Residue-by-residue notes on a minibinder for a LUD domain-containing protein

The surface covered by this binder lies on a LUD domain-containing protein from an Anaerolineae bacterium. Its middle is greasy and aromatic, built from target residues Trp112, Leu113, Leu116, Met172 and Phe173. Around it lie Leu81 and Pro83, the charged residues Arg78, Asp148 and Arg170, and exposed backbone at Ala150, Ser159 and Phe173. Every structure and every verdict below comes from computation, not from a binding measurement, and whether any of these designs really binds is unknown.

Target sequence: MKPVISETLIHIFLKNLEALGASWELEANPIAARLALLRYLQELKRPEILAWRPEALPLPGLAEAMAGIGLTLIPTQRRNLNPNLLVGLTSADAALADTGSLVLHLQEGRSWLPGLITLHHVALLPLDRLFPDMAAWRRAWMRTRPQDLASTLIITGPSRADDIELHPHRGMFGPGRQHVILYHASGQT

The binder is a 67-residue minibinder with a short N-terminal strand and three helices. In the starting design, Met1 pairs with the target's backbone, Phe12, Ile13, Leu16, Leu29 and Leu32 fill the greasy middle, and the third helix reaches Leu81 and Pro83 through Arg58, Ile61 and Met64. Each mutant below is built on the running best, which at first is this design.

Starting binder sequence: MNFKSFKEVLEFIRNLHKNAKDSDDAYLLKVLYKEAEKIFKMGLSDEEKFKKMYEAIRKAIKDMSKQ

Predicted complex (target, then binder):
Amino acid sequence: MKPVISETLIHIFLKNLEALGASWELEANPIAARLALLRYLQELKRPEILAWRPEALPLPGLAEAMAGIGLTLIPTQRRNLNPNLLVGLTSADAALADTGSLVLHLQEGRSWLPGLITLHHVALLPLDRLFPDMAAWRRAWMRTRPQDLASTLIITGPSRADDIELHPHRGMFGPGRQHVILYHASGQT
Amino acid sequence: MNFKSFKEVLEFIRNLHKNAKDSDDAYLLKVLYKEAEKIFKMGLSDEEKFKKMYEAIRKAIKDMSKQ
């Protein structure tokens, strides 16, 4: 019998994501999540993807897998940047079900750029990183990494698309689209 | 993100800059914070300041790739 709180928590998060105008896919395991990610990125028809460095992403071998289907993972580094990279790829270090928010801990290899500067933010979320609310997340985080709270970015949904289309400067720190690929991190579930 | 005023943009960039841990982020945010301070002091509407900041962000990203 599956835990009722776990299924309820996912449902709340997905409902709030949809209310924010974000889209999502829910996958049974990391292999399925990887396949879902590759299919989704390929359908965007944008071959260059601005991303966190591969070692900061929770699925191994993504740069190689992407290259195998004609996509290029562009790690966020000075010489790799250009303002026309339209798709950004990150993970989320946590998610908050009550608000539909993604929590990104910024650090070397985990830039703010793919999540805030691109028009289309794609995020990988292992489900063991889902929390009911900020208080629960902060309690868990304070026990393990209290010094990292200052470098935390919280993203709550995409920017409104009509504002961006007419006034692109109004979306300068927020993607016009957000897509979240959630997955059970354990292959046993 | 929807900012109500350019002051909110300035404070957002200031906080990112202050807490940046990625070396390339730190460099870019230093540039952007200086630009945001300059724009904030202009006698322009918030909408005009947003446009200038948007252009400054795109220019800074482009310039950063050349270094």

1. The first mutant carries one swap, Ser65→Ala, near the end of helix 3. In this binder, Ser65→Ala is predicted to leave binding essentially unaltered. Ser65 packs against target Leu81 and its side chain hydrogen-bonds to that residue's backbone. Ala65 keeps the packing and loses the hydrogen bond, so that bond probably contributes little here. The running best stays as it is.

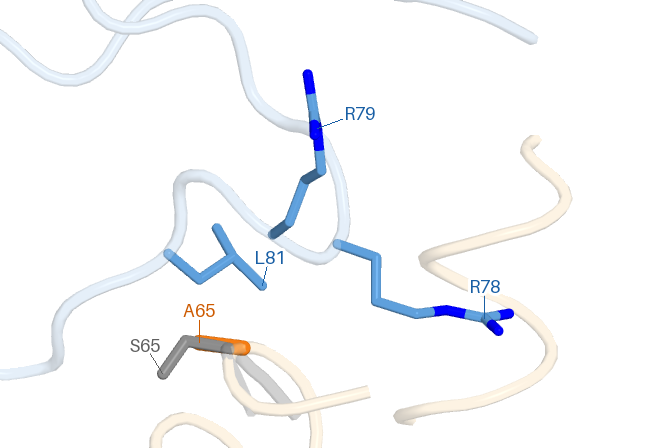
Close-up of Ser65→Ala, old side chain gray and new one orange, with target residues Arg78, Arg79 and Leu81 in blue. These views use one predicted model apiece and draw its polar contacts as dashes; the discussion ignores those that don't recur across predictions.

2. The next mutant combines Leu16→Phe, Asp25→Thr and Ser65→Asp. If these three swaps are engineered into the running best together, the target is predicted to find it a far looser partner. Leu16 packs on target Trp112, Asp25 hydrogen-bonds to Ser111 and Trp112, and Ser65 sits on Leu81. For the mutant, no dependable placement on the target is predicted, so there are no new contacts to compare, and the damage cannot be assigned to any one swap. The running best is unchanged.

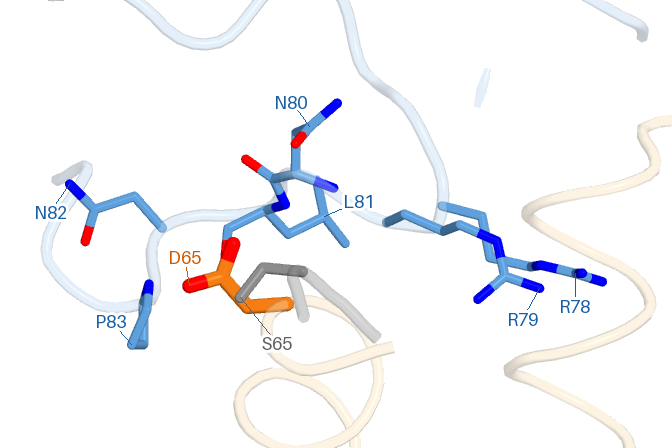
Close-up of Ser65→Asp, with target residues Arg78, Arg79, Asn80, Leu81, Asn82 and Pro83.

3. Here Leu29→Asp changes the middle of helix 2. One would expect the Leu29→Asp variant, compared with the running best, to bind the target more weakly. Leu29 packs on target Trp112, whereas Asp29 hardly meets it. The whole binder also shifts: Phe12 gains Leu106 and Trp112, but Met1 loses its pairing with Phe173 and Val9 leaves Met172. A likely reason is that a negative charge suits this aromatic, nonpolar surface poorly. The swap is not kept.

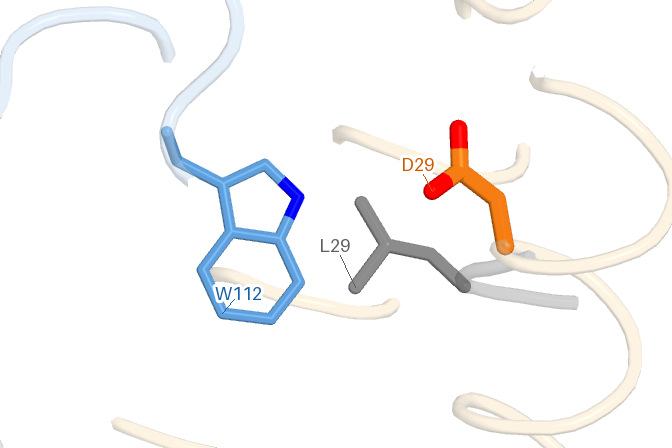
Close-up of Leu29→Asp, with target residue Trp112.

4. This mutant joins Lys21→Ser in the first loop to Glu47→Asp and Tyr54→Asn on helix 3. In this binder, the three swaps together are predicted to reduce binding. Lys21 forms a salt bridge with target Asp148 and packs on Gln107 and Ser151, while Ser21 makes only faint contacts. Asp47 still packs on His169 but gives up Glu47's hydrogen bond to it and the salt bridge with Arg170. Asn54 trades Pro168 and His169 for Met172. Losing two charge pairs may well matter, though the shares of the three swaps cannot be separated. The running best stands.

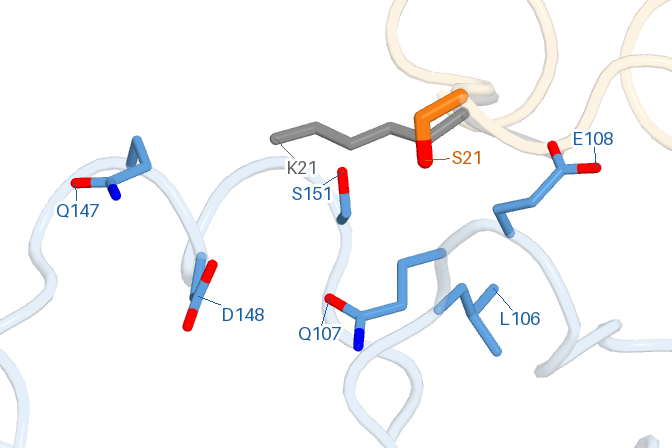
Close-up of Lys21→Ser, with target residues Leu106, Gln107, Glu108, Gln147, Asp148 and Ser151.

5. Asp22→Glu, in the same loop, keeps the charge and lengthens the side chain. If Asp22→Glu is engineered into this binder, the target is predicted to find it a looser partner. Asp22 forms a salt bridge with target Arg53 and hydrogen-bonds to the backbone of Gly109, despite lying close to the like-charged Glu108. Glu22 keeps the Gly109 bond and the awkward neighbor but loses Arg53. Neighboring Ser23 also loses its backbone hydrogen bond to Glu108. The extra length probably disturbs a close fit. Asp22 remains.

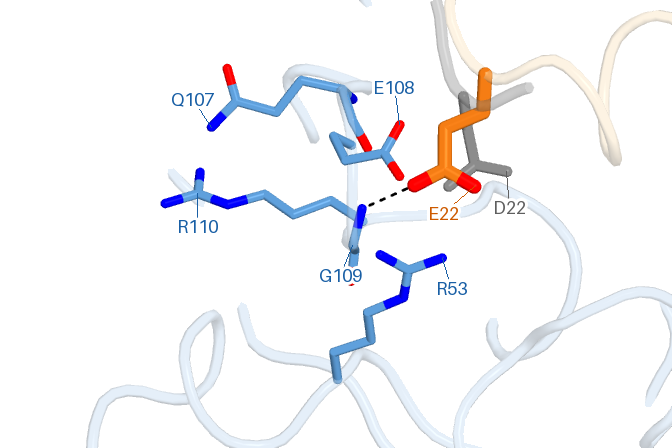
Close-up of Asp22→Glu, with target residues Arg53, Gln107, Glu108, Gly109 and Arg110.

6. Lys62→Leu replaces a charged side chain with a greasy one on helix 3. One would expect the Lys62→Leu variant, compared with the running best, to bind the target about as tightly. Both side chains pack on target Pro83, and neither forms a charge pair there. The positive charge therefore seems to add little at this position. The running best is retained.

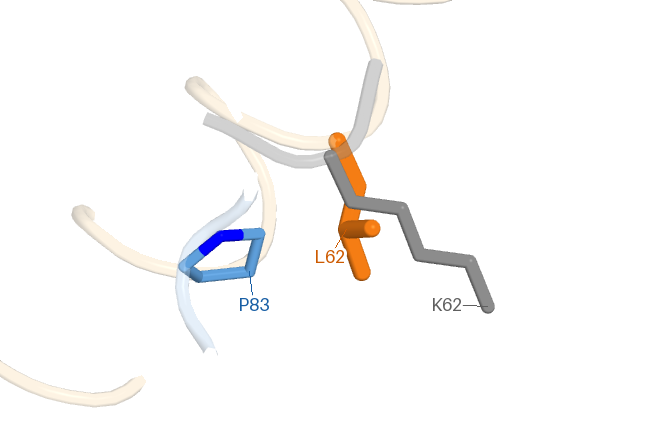
Close-up of Lys62→Leu, with target residue Pro83.

7. Three swaps come together in this mutant: Tyr27→His on helix 2, and Glu47→Phe and Arg58→His on helix 3. In this binder, the combination is predicted to reduce binding. His27 still packs on target Arg78. Phe47 moves onto Pro168, abandoning Glu47's polar contacts with His169 and Arg170. His58 hardly reaches Pro83, whereas Arg58 packs on it, hydrogen-bonds to its backbone and also bonds to Asn84. The lost polar contacts are a plausible cause, but no single swap can be blamed. None is carried forward.

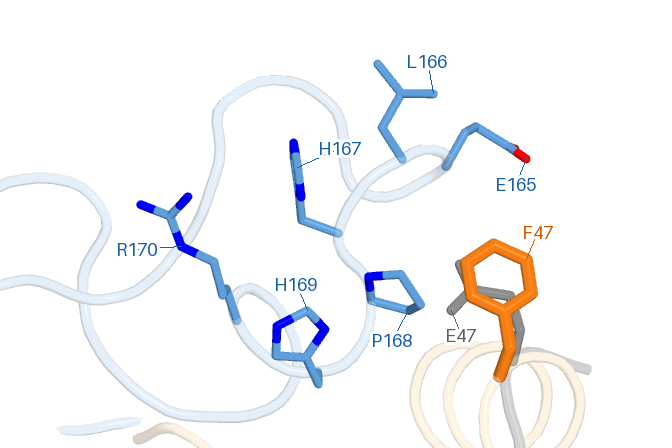
Close-up of Glu47→Phe, with target residues Glu165, Leu166, His167, Pro168, His169 and Arg170.

8. The next mutant has Val9→Pro in helix 1, Lys62→Asp in helix 3 and Gln67→Lys at the C-terminus. If these swaps are engineered into this binder, the target is predicted to find it a far looser partner. In the running best, Val9 packs on target Met172, Lys62 on Pro83, and Gln67 makes a backbone hydrogen bond to Arg79. The mutant has no trustworthy predicted placement. Proline commonly disrupts helices, which may contribute, but the three effects remain entangled. The running best does not change.

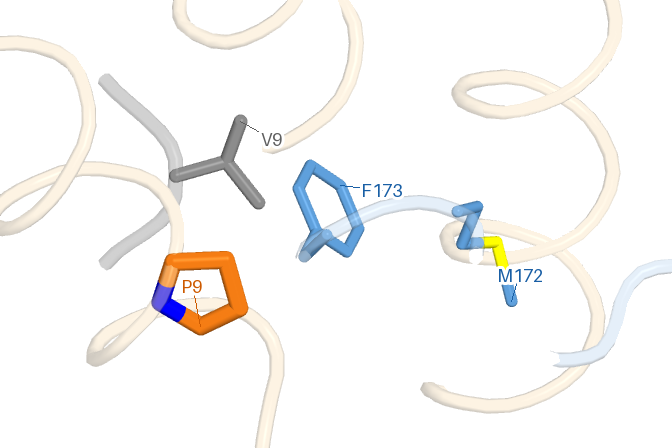
Close-up of Val9→Pro, with target residues Met172 and Phe173.

9. Phe50→Tyr and Lys51→Glu are neighboring swaps on helix 3. One would expect this variant, compared with the running best, to bind the target about as tightly. Residue 50 makes only marginal contact with the target before and after, and residue 51 packs on His169 either way, even with its charge reversed. Some contacts elsewhere disappear, including Glu47's hydrogen bond to His169, without a visible penalty. This edge appears tolerant. The swaps are not adopted.

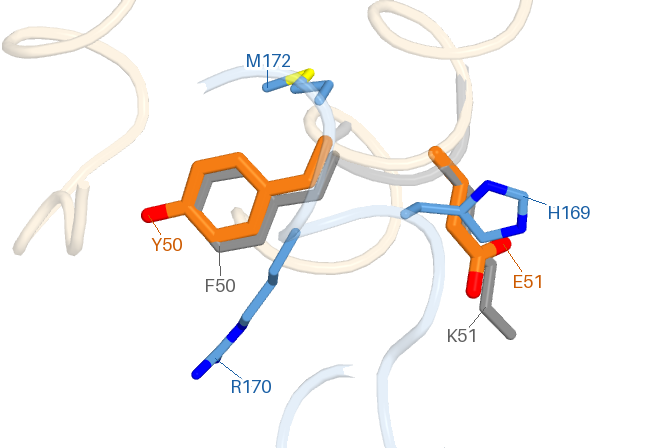
Close-up of Phe50→Tyr and Lys51→Glu, with target residues His169, Arg170 and Met172.

10. Leu32→Ile on helix 2 is paired with Met64→Phe on helix 3. In this binder, the pair is predicted to boost binding. Ile32 still packs on target Trp112, and Phe64 covers Arg78 and Leu81 as Met64 does. Nearby Ile61 gains Ile117 and loses Asn82. The broad aromatic ring at 64 may cover this patch better, but the pair is not tested apart. Both swaps enter the running best.

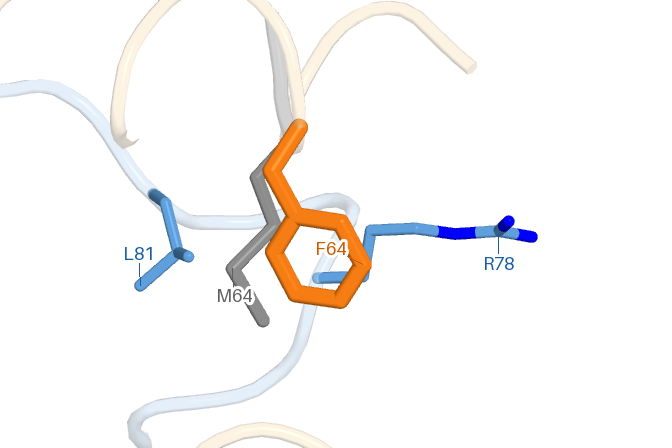
Close-up of Met64→Phe, with target residues Arg78 and Leu81.

11. Tyr27→Glu is made on that new background. If Tyr27→Glu is engineered into this binder, the target is predicted to find it a tighter partner. Tyr27 packs on target Arg78 in the starting design, but in the running best neither it nor Glu27 makes a steady contact. Ser23 gains a hydrogen bond to Glu108 and Phe64 a backbone hydrogen bond to Arg78, while Ile61 loses Ile117. A negative charge in the neighborhood of Arg78 may help, though the contacts do not prove it. Glu27 joins the running best.

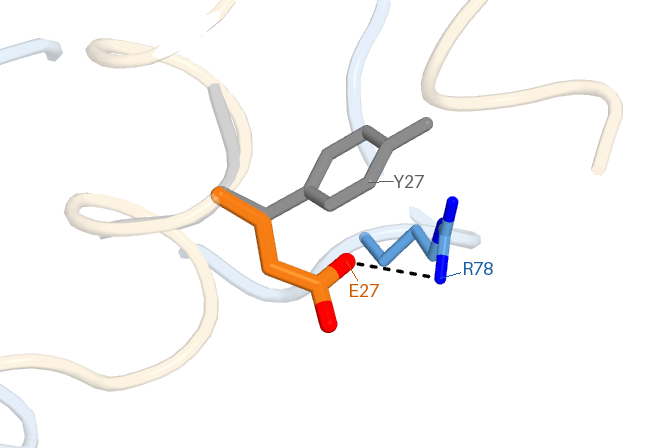
Close-up of Tyr27→Glu, with target residue Arg78.

12. Phe64→Tyr adds a single hydroxyl to the ring on helix 3. One would expect the Phe64→Tyr variant, compared with the running best, to bind the target far more weakly. Yet Tyr64 keeps the packing on target Arg78 and Leu81 and the backbone hydrogen bond to Arg78. Farther away, Asn19 loses its bond to the backbone of Ala150 and Lys21 leaves Gln107 and Ser151, while Asp24 gains a salt bridge with Arg53. The contacts at 64 do not explain so large a drop. Phe64 stays.

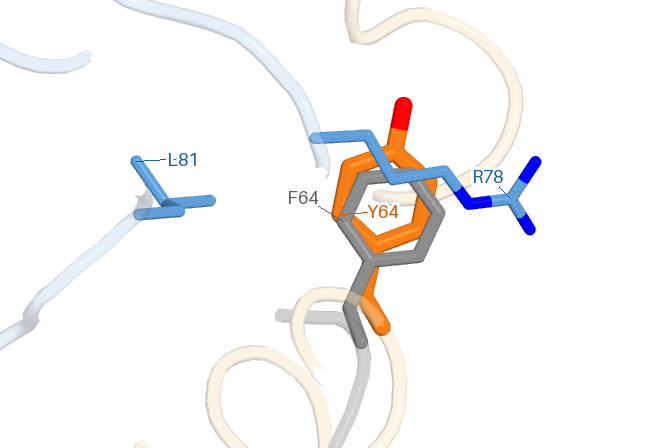
Close-up of Phe64→Tyr, with target residues Arg78 and Leu81.

13. Glu55→Asp shortens an acidic side chain on helix 3. In this binder, Glu55→Asp is predicted to leave binding essentially unaltered. Neither residue makes a steady contact with the target, and the charge is the same, so a small effect is unsurprising. The running best keeps Glu55.

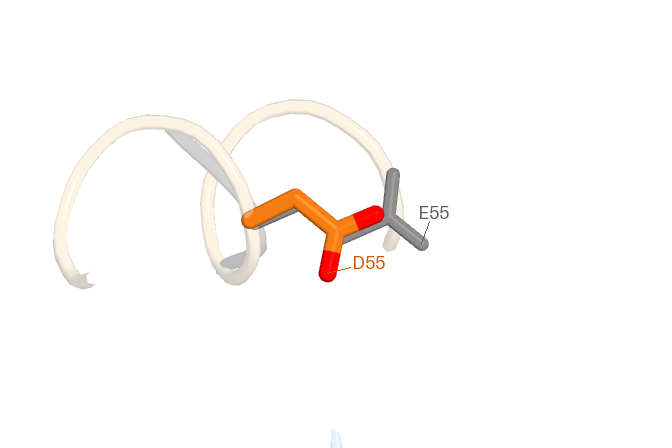
Close-up of Glu55→Asp, with no target residue close enough to be drawn.

14. This mutant brings together Asn15→Asp and Asn19→Ile on helix 1 and Met53→Gln on helix 3. If the three are engineered into this binder, the target is predicted to find it a tighter partner. Asn19 hydrogen-bonds to the backbone of target Ala150; Ile19 instead packs on Trp112 and makes a backbone hydrogen bond to Ser151. Residue 15 touches nothing steadily, and Gln53 gives up most of Met53's packing on Met172. The binder shifts, and Met1 now pairs with Thr156 and Pro158 instead of Phe173. Greasy Ile19 suits Trp112, a plausible but unisolated benefit. All three swaps are carried forward.

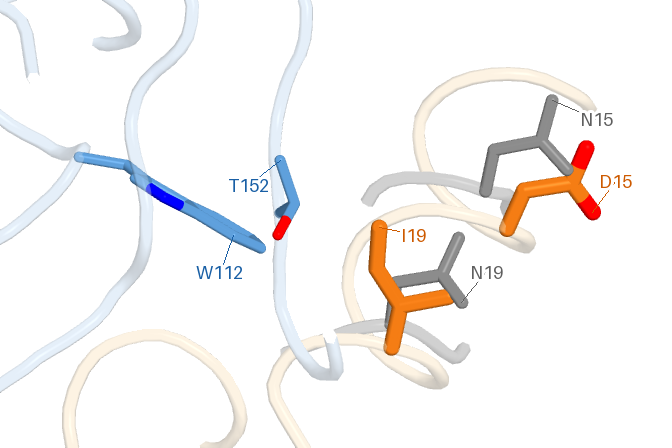
Close-up of Asn19→Ile and Asn15→Asp, the old binder laid onto the new pose, with target residues Trp112 and Thr152.

15. Val9→Thr, Asp24→Gly and Lys62→Ile are combined next. One would expect this variant, compared with the running best, to bind the target far more weakly. Val9 and Asp24 make only slight contacts with target Phe173 and Arg78, and Lys62 packs on Pro83. The mutant is given no reliable placement, so these modest contacts do not account for the size of the loss, nor show which swap causes it. The running best is untouched.

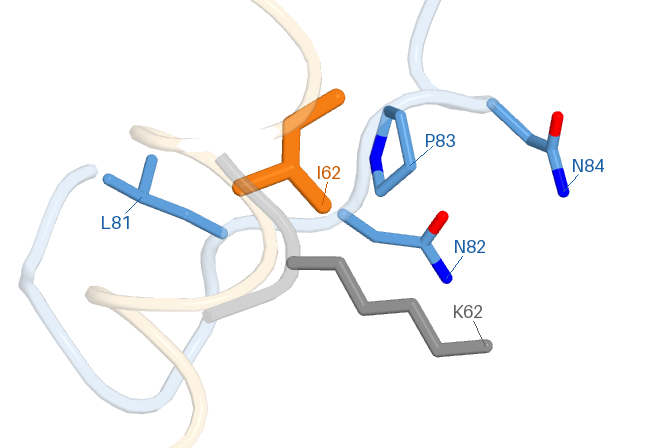
Close-up of Lys62→Ile, the variant laid onto the earlier design's pose, with target residues Leu81, Asn82, Pro83 and Asn84.

16. Asp25→Gly removes a side chain from helix 2. In this binder, Asp25→Gly is predicted to reduce binding. Asp25 packs on target Leu106, Ser111 and Leu113, and its side chain hydrogen-bonds to Ser111 and to the backbone of Trp112. Gly25 retains only a backbone hydrogen bond to Trp112. The binder also shifts, returning Met1 to Ser159 and Phe173. Loss of the acidic side chain's contacts is the likely reason. Asp25 is kept.

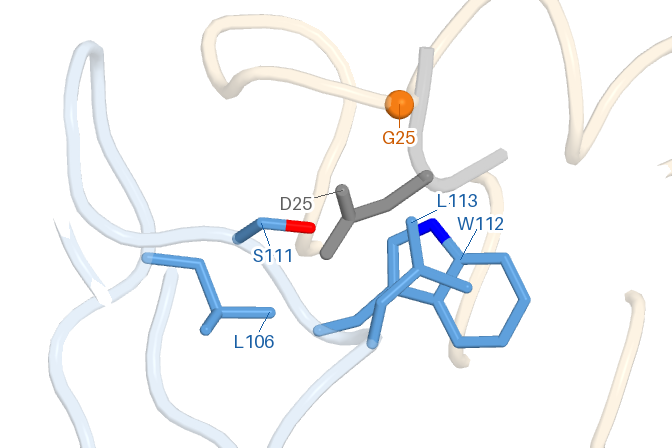
Close-up of Asp25→Gly, with target residues Leu106, Ser111, Trp112 and Leu113.

17. The last mutant combines Leu16→Ile on helix 1, Asp25→Glu on helix 2 and Arg58→Asn on helix 3. If these swaps are engineered into this binder, the target is predicted to find it a looser partner. Ile16 keeps target Leu116 and gains Phe173 but loses Trp112 and Leu153. Glu25 keeps the packing and the Ser111 bond but not the one to Trp112's backbone. Asn58 still packs on Pro83 without Arg58's hydrogen bonds. Shorter reach at 58 may contribute, but the swaps are not separated. The running best stands.

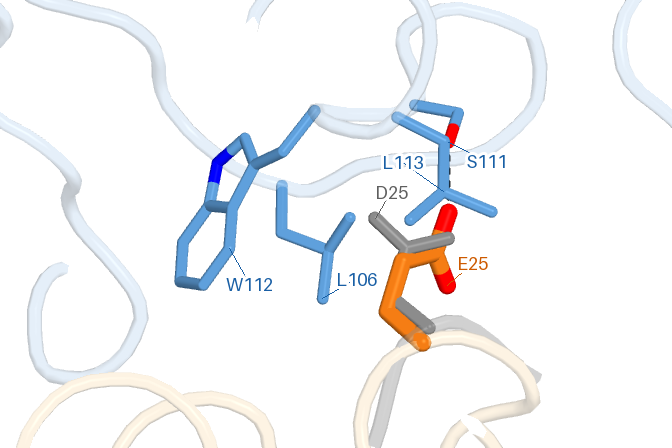
Close-up of Asp25→Glu, with target residues Leu106, Ser111, Trp112 and Leu113.

The overall best is therefore the mutant of paragraph 14, carrying Asn15→Asp, Asn19→Ile, Tyr27→Glu, Leu32→Ile, Met53→Gln and Met64→Phe. It is predicted to bind far more tightly than the starting design. In its final model, Glu27 forms a salt bridge with target Arg78, and Lys4 forms one with Asp162.

Final binder sequence: MNFKSFKEVLEFIRDLHKIAKDSDDAELLKVIYKEAEKIFKMGLSDEEKFKKQYEAIRKAIKDFSKQ

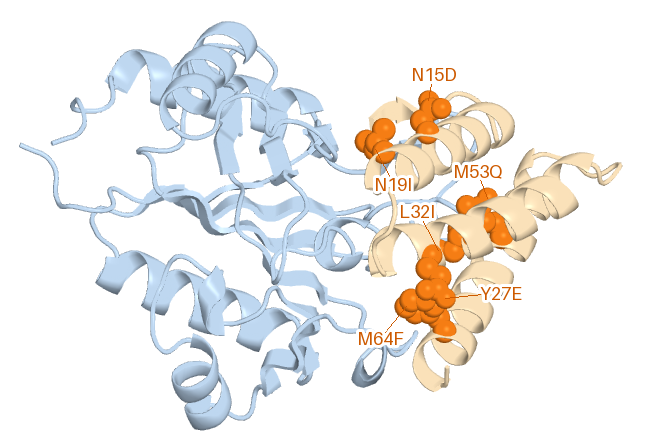
The whole final complex, target pale blue and binder pale orange, with side chains that differ from the start as orange spheres.

What this target wants from a binder, as far as the predictions go, is a greasy core with a few well-placed polar contacts. They favor nonpolar side chains at 16, 19, 29 and 32 against Trp112, Leu116 and Phe173; an acid at 29 is disfavored on its own evidence, while the gains at 19 and 32 come in combinations. At 64 they favor Phe over Tyr, for reasons the contacts leave open. Asp at 25 is favored over Gly, and Thr and Glu fare poorly there only in company. Glu at 27 suits the positive Arg78, and Arg at 58 looks worth keeping for Pro83 and Asn84, though its replacements are never tested alone. In the starting design, Asp at 22 is preferred to Glu. Positions 55, 62 and 65 tolerate the single swaps Asp, Leu and Ala, which is no license for any residue: Asp or Ile at 62 and Asp at 65 appear only in failing combinations. The predictions advise against charge in the greasy core, and against assuming that a similar side chain will serve equally well.